Side-chain recognition between a minibinder and a MarR family regulator

A tryptophan, with its broad indole ring, was the most distinctive residue of the site. It belonged to a helix of the target, a MarR family DNA-binding transcriptional regulator from Pseudovibrio, and lay near a loop containing consecutive prolines. Every structure and every effect on binding described here came from computation, not experiment.

Target sequence: MSVSKESVSLWIALNRVQKTIYTEIESTFKAERFPPLSWYDILWELENAPDGLRQFELEDRVLFQQANLSRVIQSLAKAALVESKPAPKDKRGKTLYITEKGKDLRAQMWQTYERMLIEKLDTKVSADNATQLAEALKTLL

Starting minibinder, 69 residues: SEEDDAFMARMLARLEALMAKHQPSEEKAADVFAAFAYQLAYILELGDLDEMEASGDDLIAMLDEILAQ

Predicted structure:
């Protein structure tokens, strides 16, 4: 059996769309003096986990995988956007939390990010079609 | 990588030298540090040491100018 032309076409479209939208958001963040999209991703996940996350849990949640997540976390901590505390059940482990400064930055970045998503998605795909596409893509996971 | 870590250490030393040179207010120092940290994150994404060094030089020159104001 060989792969269908339709599956190959889908694969190409997925990669081109993701690369294009990601690159444009990243360029816009840079121009507006924001940190990279990968930092937004981490801040959002920590904000949505008020009890904190271990690094391995954060790694499973983030949308954009980092080659050196530990280094990115250290950079976030130096910028006072994230803090770490000893894990409740393993004092050698660390649990990560977003700071109030981190929440403020994430919210500011969201204004730009949301504008870009509206421009790239909402203006081009109806809500019904976006729902159907997202559900179809989830079956591939 | 060891190469990325060495680059980061050199960049931090250059920033510290600028801070010592200009002795900015606490508020201005914090603003400059944030700009440094954000731009350094983008520079590290370049992956090519020659490009990283060139971009790092531009960043330091820009911060030197900002601190001189």
């Amino acid at each position: 059996m060989s792969v269908s032309k339709e599956s190959v076409s889908l694969w190409i479209a997925l990669n081109r769309v993701q690369k294009t939208i990601y690159t444009e958001i990243e360029s816009t963040f840079k121009a507006e003096r924001f940190p990279p999209l990968s930092w937004y991703d981490i801040l959002w996940e920590l904000e949505n986990a008020p009890d904190g996350l271990r690094q391995f849990e954060l790694e499973d949640r983030v949308l954009f995988q980092q080659a050196n997540l530990s280094r990115v976390i250290q950079s976030l901590a130096k910028a006072a956007l994230v803090e770490s505390k000893p894990a409740p059940k393993d004092k050698r482990g660390k649990t990560l939390y977003i700071t109030e400064k981190g929440k403020d930055l994430r919210a500011q970045m969201w204004q730009t990010y949301e504008r870009m998503l509206i421009e790239k998605l909402d203006t081009k795909v109806s809500a019904d079609n976006a729902t159907q596409l997202a559900e179809a893509l989830k079956t591939l996971l | 990588s060891e190469e990325d870590d060495a680059f980061m250490a050199r960049m931090l030393a250059r920033l510290e030298a600028l801070m010592a040179k200009h002795q900015p207010s606490e508020e201005k120092a914090a603003d400059v540090f944030a700009a440094f940290a954000y731009q350094l994150a983008y520079i590290l994404e370049l992956g090519d040491l020659d490009e990283m060094e060139a971009s790092g030089d531009d960043l330091i020159a820009m911060l030197d100018e900002i601190l001189a104001q």

The binder's second helix faced this tryptophan, Trp39, and the target loop from Arg33 to Pro36, while its first helix met target Arg71. Each step introduced substitutions into the working design, the best binder up to that point, and was judged against it.

Step 1. The substitution p.Tyr42Gln replaced a second-helix tyrosine that lay against target Glu26, Lys30, Pro35 and Pro36 and hydrogen-bonded to the backbone of Lys30, Phe34 and Pro35. With this change, binding was predicted to be poorer, and the starting design was kept. The variant had no reliable placement on the target. Glutamine can form hydrogen bonds, but probably lacked the reach and flat surface of the phenol ring.

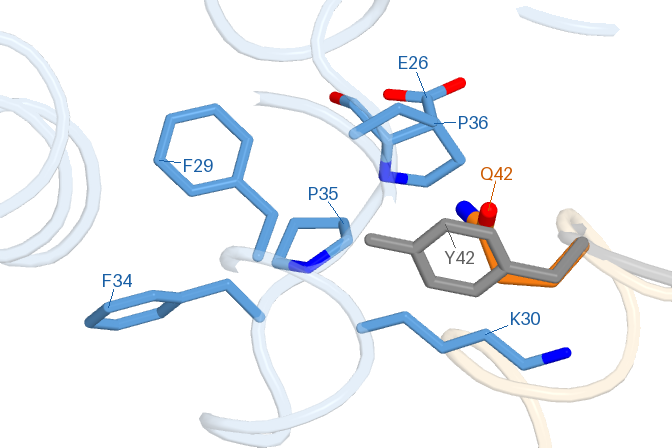
Binder p.Tyr42Gln laid onto the earlier pose, with the old side chain gray, the new one orange, and target residues including Glu26, Lys30, Phe34 and Pro35 blue. Each close-up shows one of several predicted models, with close polar atoms joined by dashes; the text goes by what most predictions agree on, which may be fewer bonds.

Step 2. Here p.Tyr42Asn removed the same loop-contacting tyrosine, while p.Glu45His removed a second-helix negative charge close to target Glu26. Predicted affinity after the pair was reduced. The new contacts could not be established. Any relief of charge repulsion was apparently too small to pay for the missing ring, although the two effects were not separated.

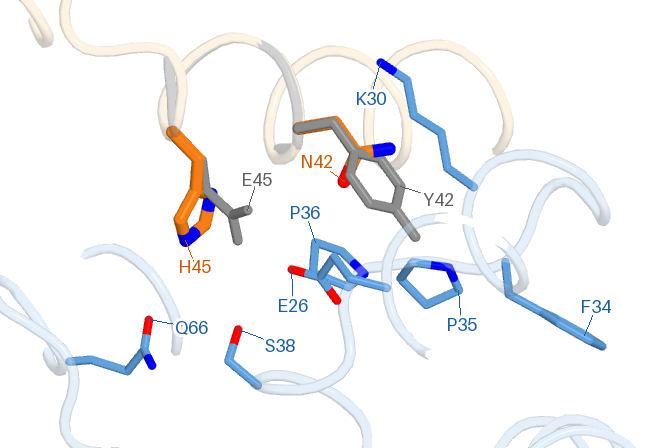
Binder p.Tyr42Asn and p.Glu45His overlaid on the earlier pose, near target Glu26, Lys30, Pro35, Pro36 and Gln66.

Step 3. In the second helix, p.Ala30Leu altered a residue with no consistent target contact, and p.Tyr42Met altered the tyrosine beside the target prolines. The computed call was worse. The bound arrangement was uncertain. Methionine is hydrophobic but cannot reproduce a hydroxyl's hydrogen bonds, a plausible cause that did not exclude harm from the leucine.

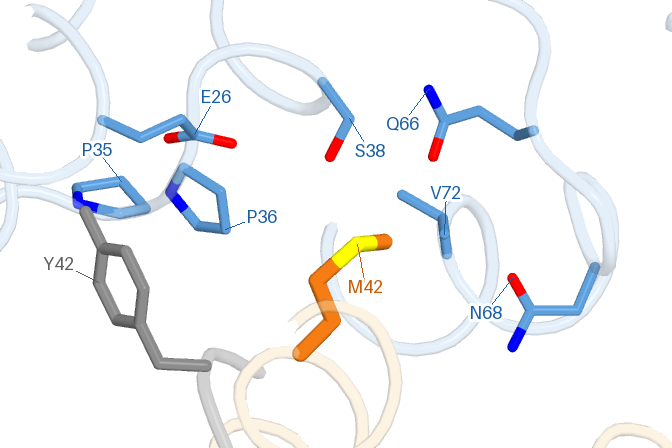
Binder p.Tyr42Met with target Glu26, Pro35, Pro36, Ser38, Gln66, Asn68 and Val72.

Step 4. The substitution p.Tyr42Asp, at the contact with the target loop, accompanied p.Glu65Asp, at a third-helix position with no steady partner on the target. With both, the binder's engagement was expected to be impaired. No dependable complex emerged. Aspartate is short and normally cannot donate a hydrogen bond, so it probably suited the loop backbone poorly.

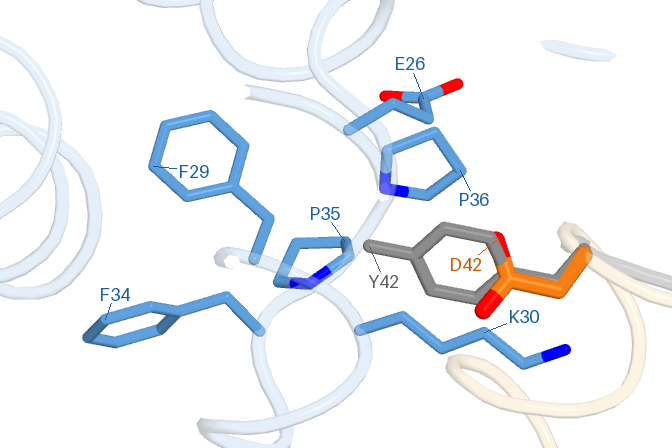
Binder p.Tyr42Asp superimposed on the earlier pose, beside target Glu26, Lys30, Phe34, Pro35 and Pro36.

Step 5. Two second-helix alanines were enlarged by p.Ala37Trp and p.Ala41Val. Binder Ala37 had only grazed target Trp39, whereas Ala41 had rested on target Pro36 and Trp39. Once both changes were made, modelled binding was poorer, and the starting design again stood. The variant could not be positioned with confidence. Branched valine may have crowded a close contact, or the indole may have been too large; either could have been responsible.

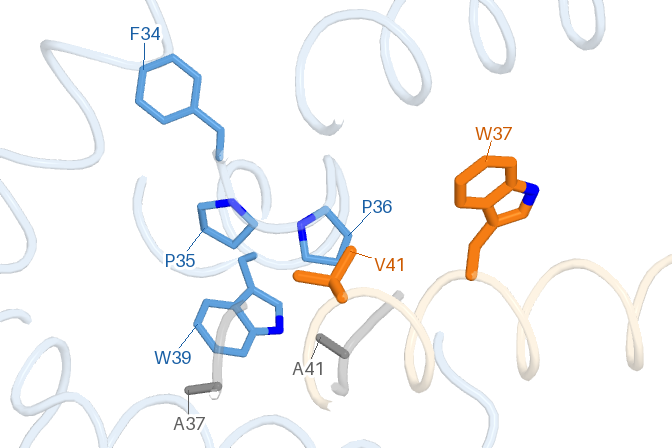
Binder p.Ala37Trp and p.Ala41Val with target Phe34, Pro35, Pro36 and Trp39.

Step 6. The substitution p.Ala35Leu lengthened a second-helix side chain that had made no lasting contact with the target. Predicted affinity was improved, and the variant became the working design. Binder Leu35 now lay against target Arg33. Arginine carries a hydrocarbon stretch beneath its charged tip, and leucine probably reached surface that alanine could not.

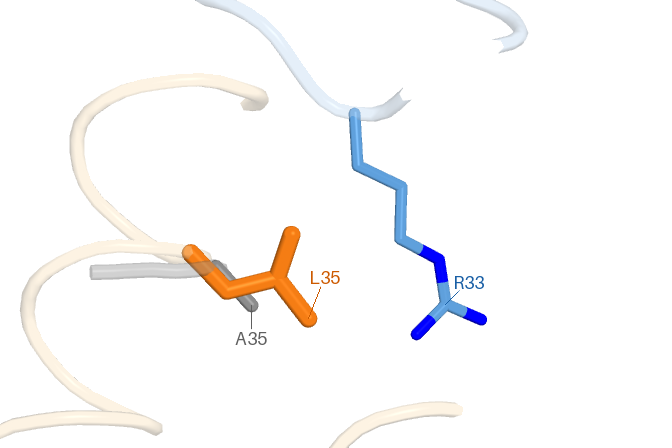
Binder p.Ala35Leu beside target Arg33.

Step 7. In the first helix, p.Asp4Leu removed a salt bridge to target Arg71; in the second, p.Ala37Tyr replaced the alanine that brushed target Trp39. The computed call was far better, and both substitutions entered the working design. Binder Leu4 leaned on target Arg71, and Tyr37 settled against target Ser75 and Lys78. Added packing along this target helix probably outweighed the lost ion pair, although this comparison could not apportion the gain.

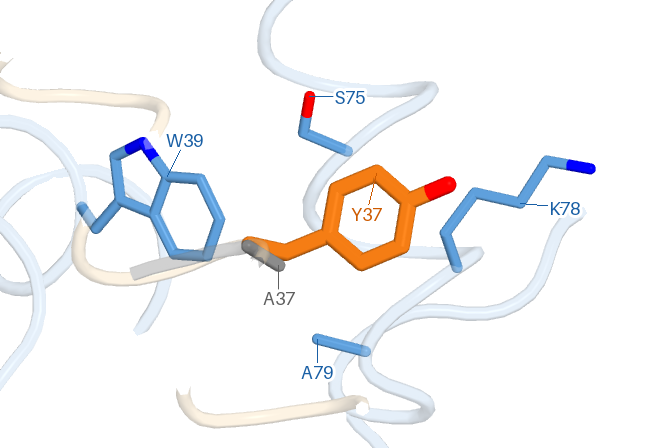
Binder p.Ala37Tyr among target Trp39, Ser75, Lys78 and Ala79.

Step 8. The substitution p.Tyr37Thr exchanged the ring lying on target Ser75 and Lys78 for a small hydroxyl-bearing side chain. With threonine, engagement was predicted to be impaired, so tyrosine stayed. Binder Thr37 only skimmed target Trp39 and Ala79. This suggested that the ring's reach mattered in its own right, while leaving the contribution of binder Leu4 unresolved.

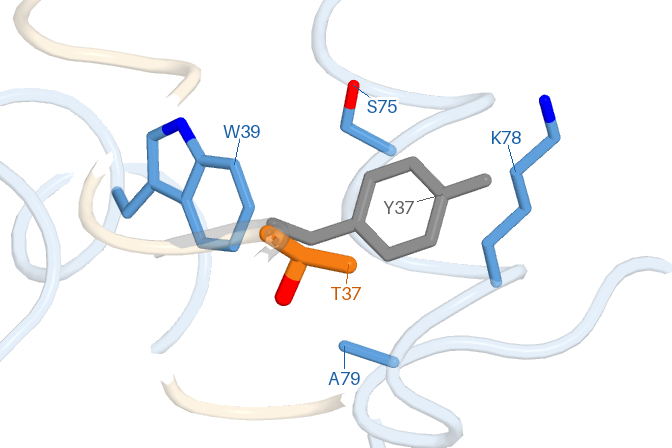
Binder p.Tyr37Thr among target Trp39, Ser75, Lys78 and Ala79.

Step 9. Now made alone, p.Tyr42Asp replaced the tyrosine bonded to the backbone of target Lys30, Phe34 and Pro35. With this substitution, binding was expected to be far poorer, and the working design was retained. No trustworthy bound orientation was found. The packing added elsewhere evidently could not compensate for a short carboxylate in place of the ring.

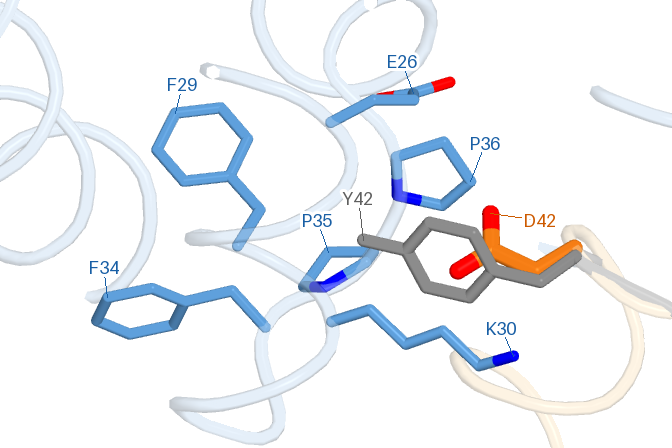
Binder p.Tyr42Asp laid onto the earlier pose, with target Glu26, Phe29, Lys30, Phe34, Pro35 and Pro36.

Step 10. The pair p.Tyr38Arg and p.Tyr42Arg replaced tyrosines one helical turn apart. Binder Tyr38 had nestled among target Phe34, Pro35, Trp39 and Leu105, sharing Pro35 with binder Tyr42. Computed affinity afterwards was greatly reduced. The arginines' contacts remained uncertain. Burying charge against largely nonpolar surface was probably costly, but the separate effect at binder position 38 was unknown.

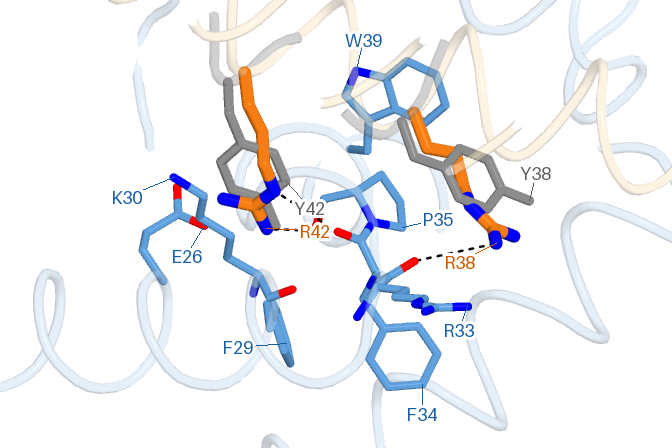
Binder p.Tyr38Arg and p.Tyr42Arg with target Glu26, Lys30, Arg33, Phe34, Pro35 and Trp39.

Step 11. The substitution p.Ala41Phe added a ring to the methyl group that met target Pro36 and Trp39. The modelled call was far worse. Binder Phe41 touched both residues and also target Val72, but binder Leu4 lost its contact with target Arg71. The ring probably acted as a wedge, gaining local contact at the expense of the overall fit.

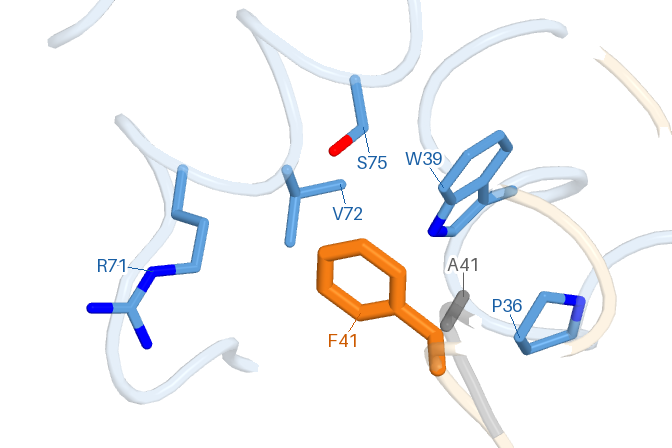
Binder p.Ala41Phe with target Pro36, Trp39, Arg71, Val72 and Ser75.

Step 12. At the binder's amino terminus, p.Ser1Tyr replaced a serine in marginal contact with target Arg71. On taking this substitution, the binder was predicted to engage less well, and serine was kept. The tyrosine made equally faint contact with Arg71, so the contacts did not explain the decline.

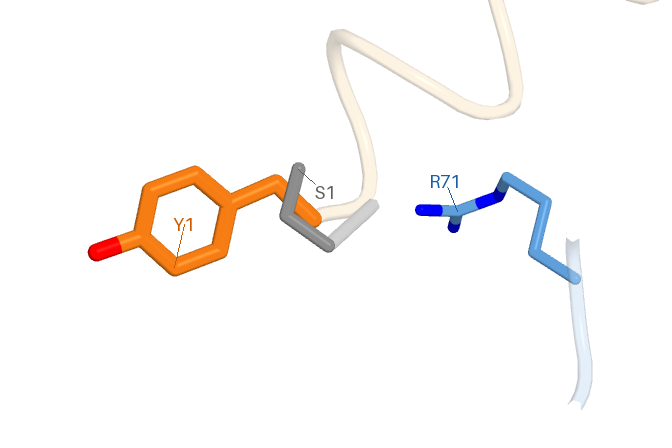
Binder p.Ser1Tyr near target Arg71.

Step 13. The substitution p.Ser1Trp changed that same serine at the fringe of target Arg71, and p.Tyr42Glu changed the tyrosine spanning target Glu26, Lys30 and the prolines. With both made, predicted binding was far poorer. The model gave no secure placement. Loss of the ring, perhaps compounded by a negative charge near target Glu26, was a likely cause, though the terminal tryptophan may have contributed.

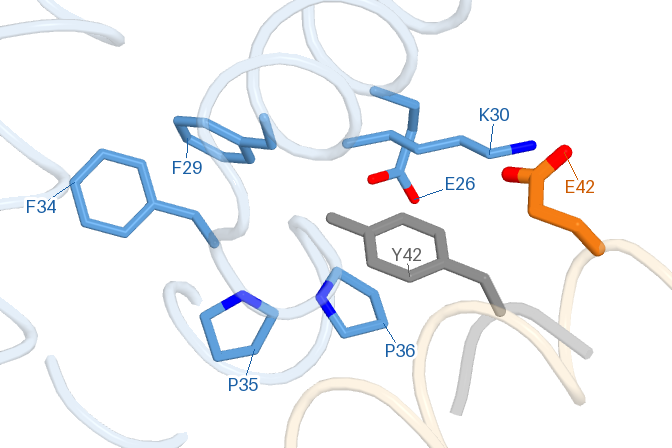
Binder p.Tyr42Glu with target Glu26, Phe29, Lys30, Phe34, Pro35 and Pro36.

Step 14. The substitution p.Ala41Asp put a charge where alanine had sat against target Pro36 and Trp39. Modelled affinity was reduced, and alanine remained. Binder Asp41 kept those neighbours, hydrogen-bonded to Trp39 and formed a salt bridge with target Arg71. That arginine gained contact with binder Leu44, but lost its packing with binder Leu4 and its salt bridge to binder Asp5. The new bonds probably failed to repay these losses and the cost of stripping water from a carboxylate.

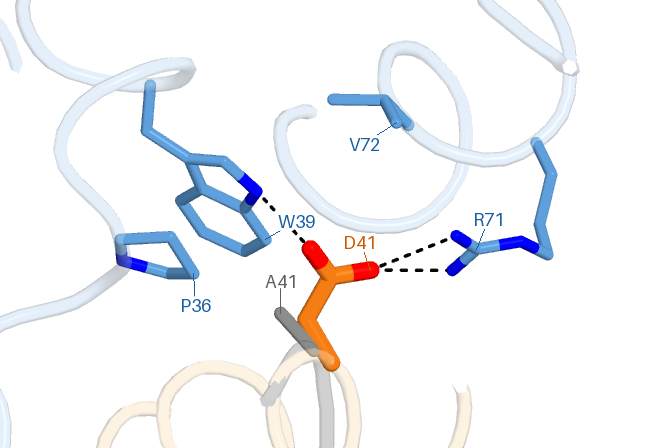
Binder p.Ala41Asp with target Pro36, Trp39, Arg71 and Val72.

Step 15. The pair p.Ser1Asp and p.Met62Gln altered the terminal serine and a third-helix methionine, which lightly touched target Arg71 and Arg33, respectively. The computed call was no appreciable difference, and neither was carried forward. Both new side chains stayed in glancing contact with the same arginines, probably too peripheral for the added charge or polarity to help.

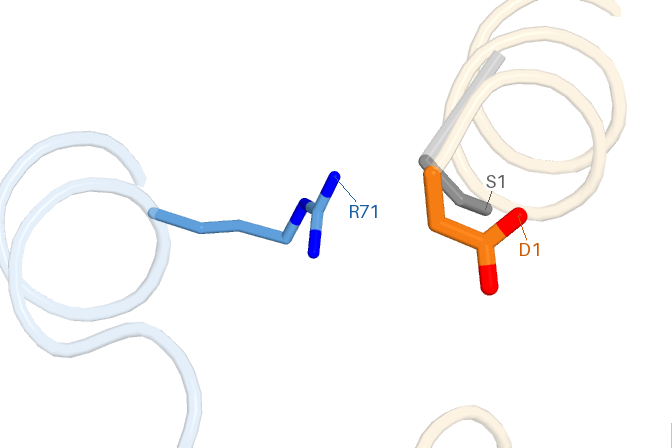
Binder p.Ser1Asp near target Arg71.

Step 16. The substitution p.Leu35Trp enlarged the residue resting on target Arg33. With tryptophan there, engagement was expected to be impaired, and leucine was retained. Binder Trp35 still lay against that arginine, so the contacts offered no clear explanation. The rigid indole may simply have fitted less comfortably than leucine.

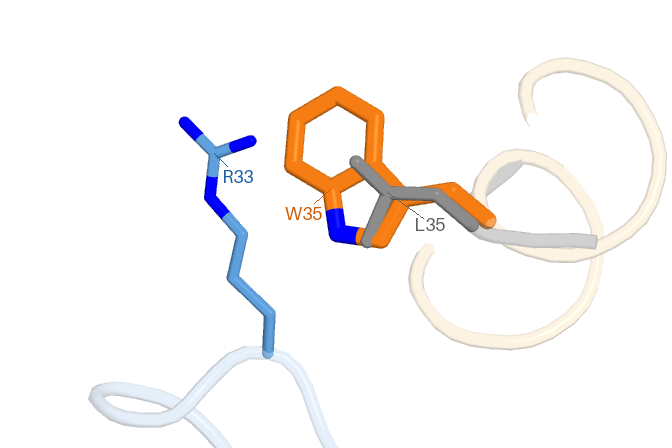
Binder p.Leu35Trp beside target Arg33.

Step 17. The substitution p.Phe33Thr replaced a second-helix phenylalanine that had touched target Lys78 in the starting design but had no stable target contact in the working design. With this change, binding was predicted to be better, and the substitution was kept. Binder Thr33 only brushed Lys78, so direct contact did not account for the gain. The phenyl ring may have become an encumbrance once binder Tyr37 lay against the same lysine.

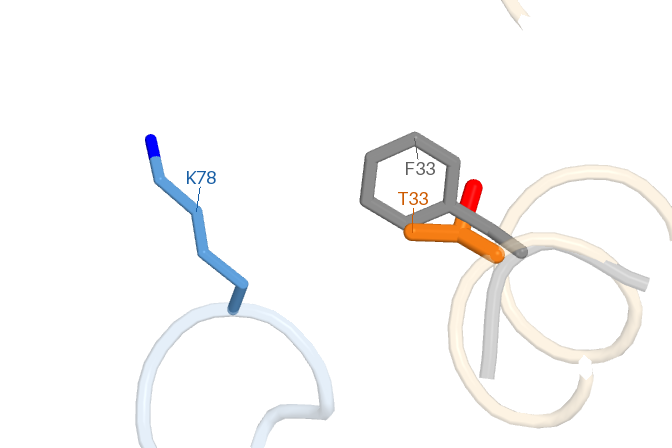
Binder p.Phe33Thr near target Lys78.

The best design overall combined p.Asp4Leu, p.Phe33Thr, p.Ala35Leu and p.Ala37Tyr. It ranked far above the start in predicted binding, and its interface was modelled with confidence.

Final sequence: SEELDAFMARMLARLEALMAKHQPSEEKAADVTALFYYQLAYILELGDLDEMEASGDDLIAMLDEILAQ

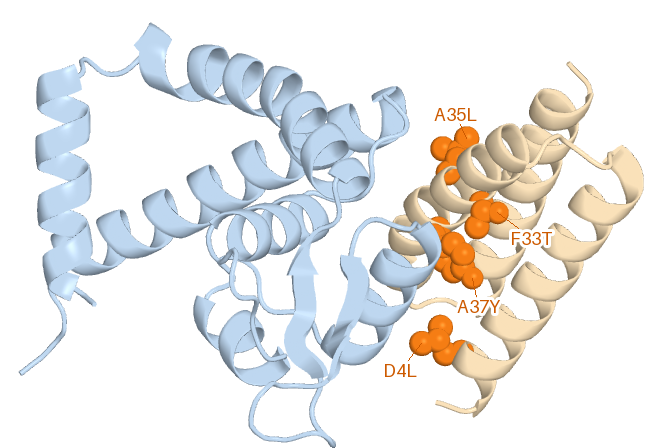
The whole final complex, with the target pale blue, the binder pale orange, and side chains that differ from the start as orange spheres.

The predictions favored a binder whose second helix carried most of the interface. At its centre were binder Tyr42, packing over the target prolines and hydrogen-bonding to the backbone, and binder Tyr38, among target Phe34, Pro35, Trp39, Leu81 and Leu105. Every variant lacking Tyr42 ranked lower, although no other aromatic residue was tried there and Tyr38 was never changed alone. Beside them, binder position 41 was best served by a small, uncharged alanine against target Pro36 and Trp39.

Around that centre, the predictions favored binder Tyr37 against target Ser75 and Lys78, the medium-sized aliphatic Leu35 against target Arg33, and threonine over phenylalanine at binder position 33. Binder Ala34 rested on target Ala79, while binder Leu4 and Asp5 offered target Arg71 packing and a countercharge, though the individual worth of these three was untested. The changes to avoid, on these predictions, were nonaromatic replacements at binder position 42, bulk or negative charge at 41, shortening of Tyr37, and large aromatic rings at 35 or the amino terminus.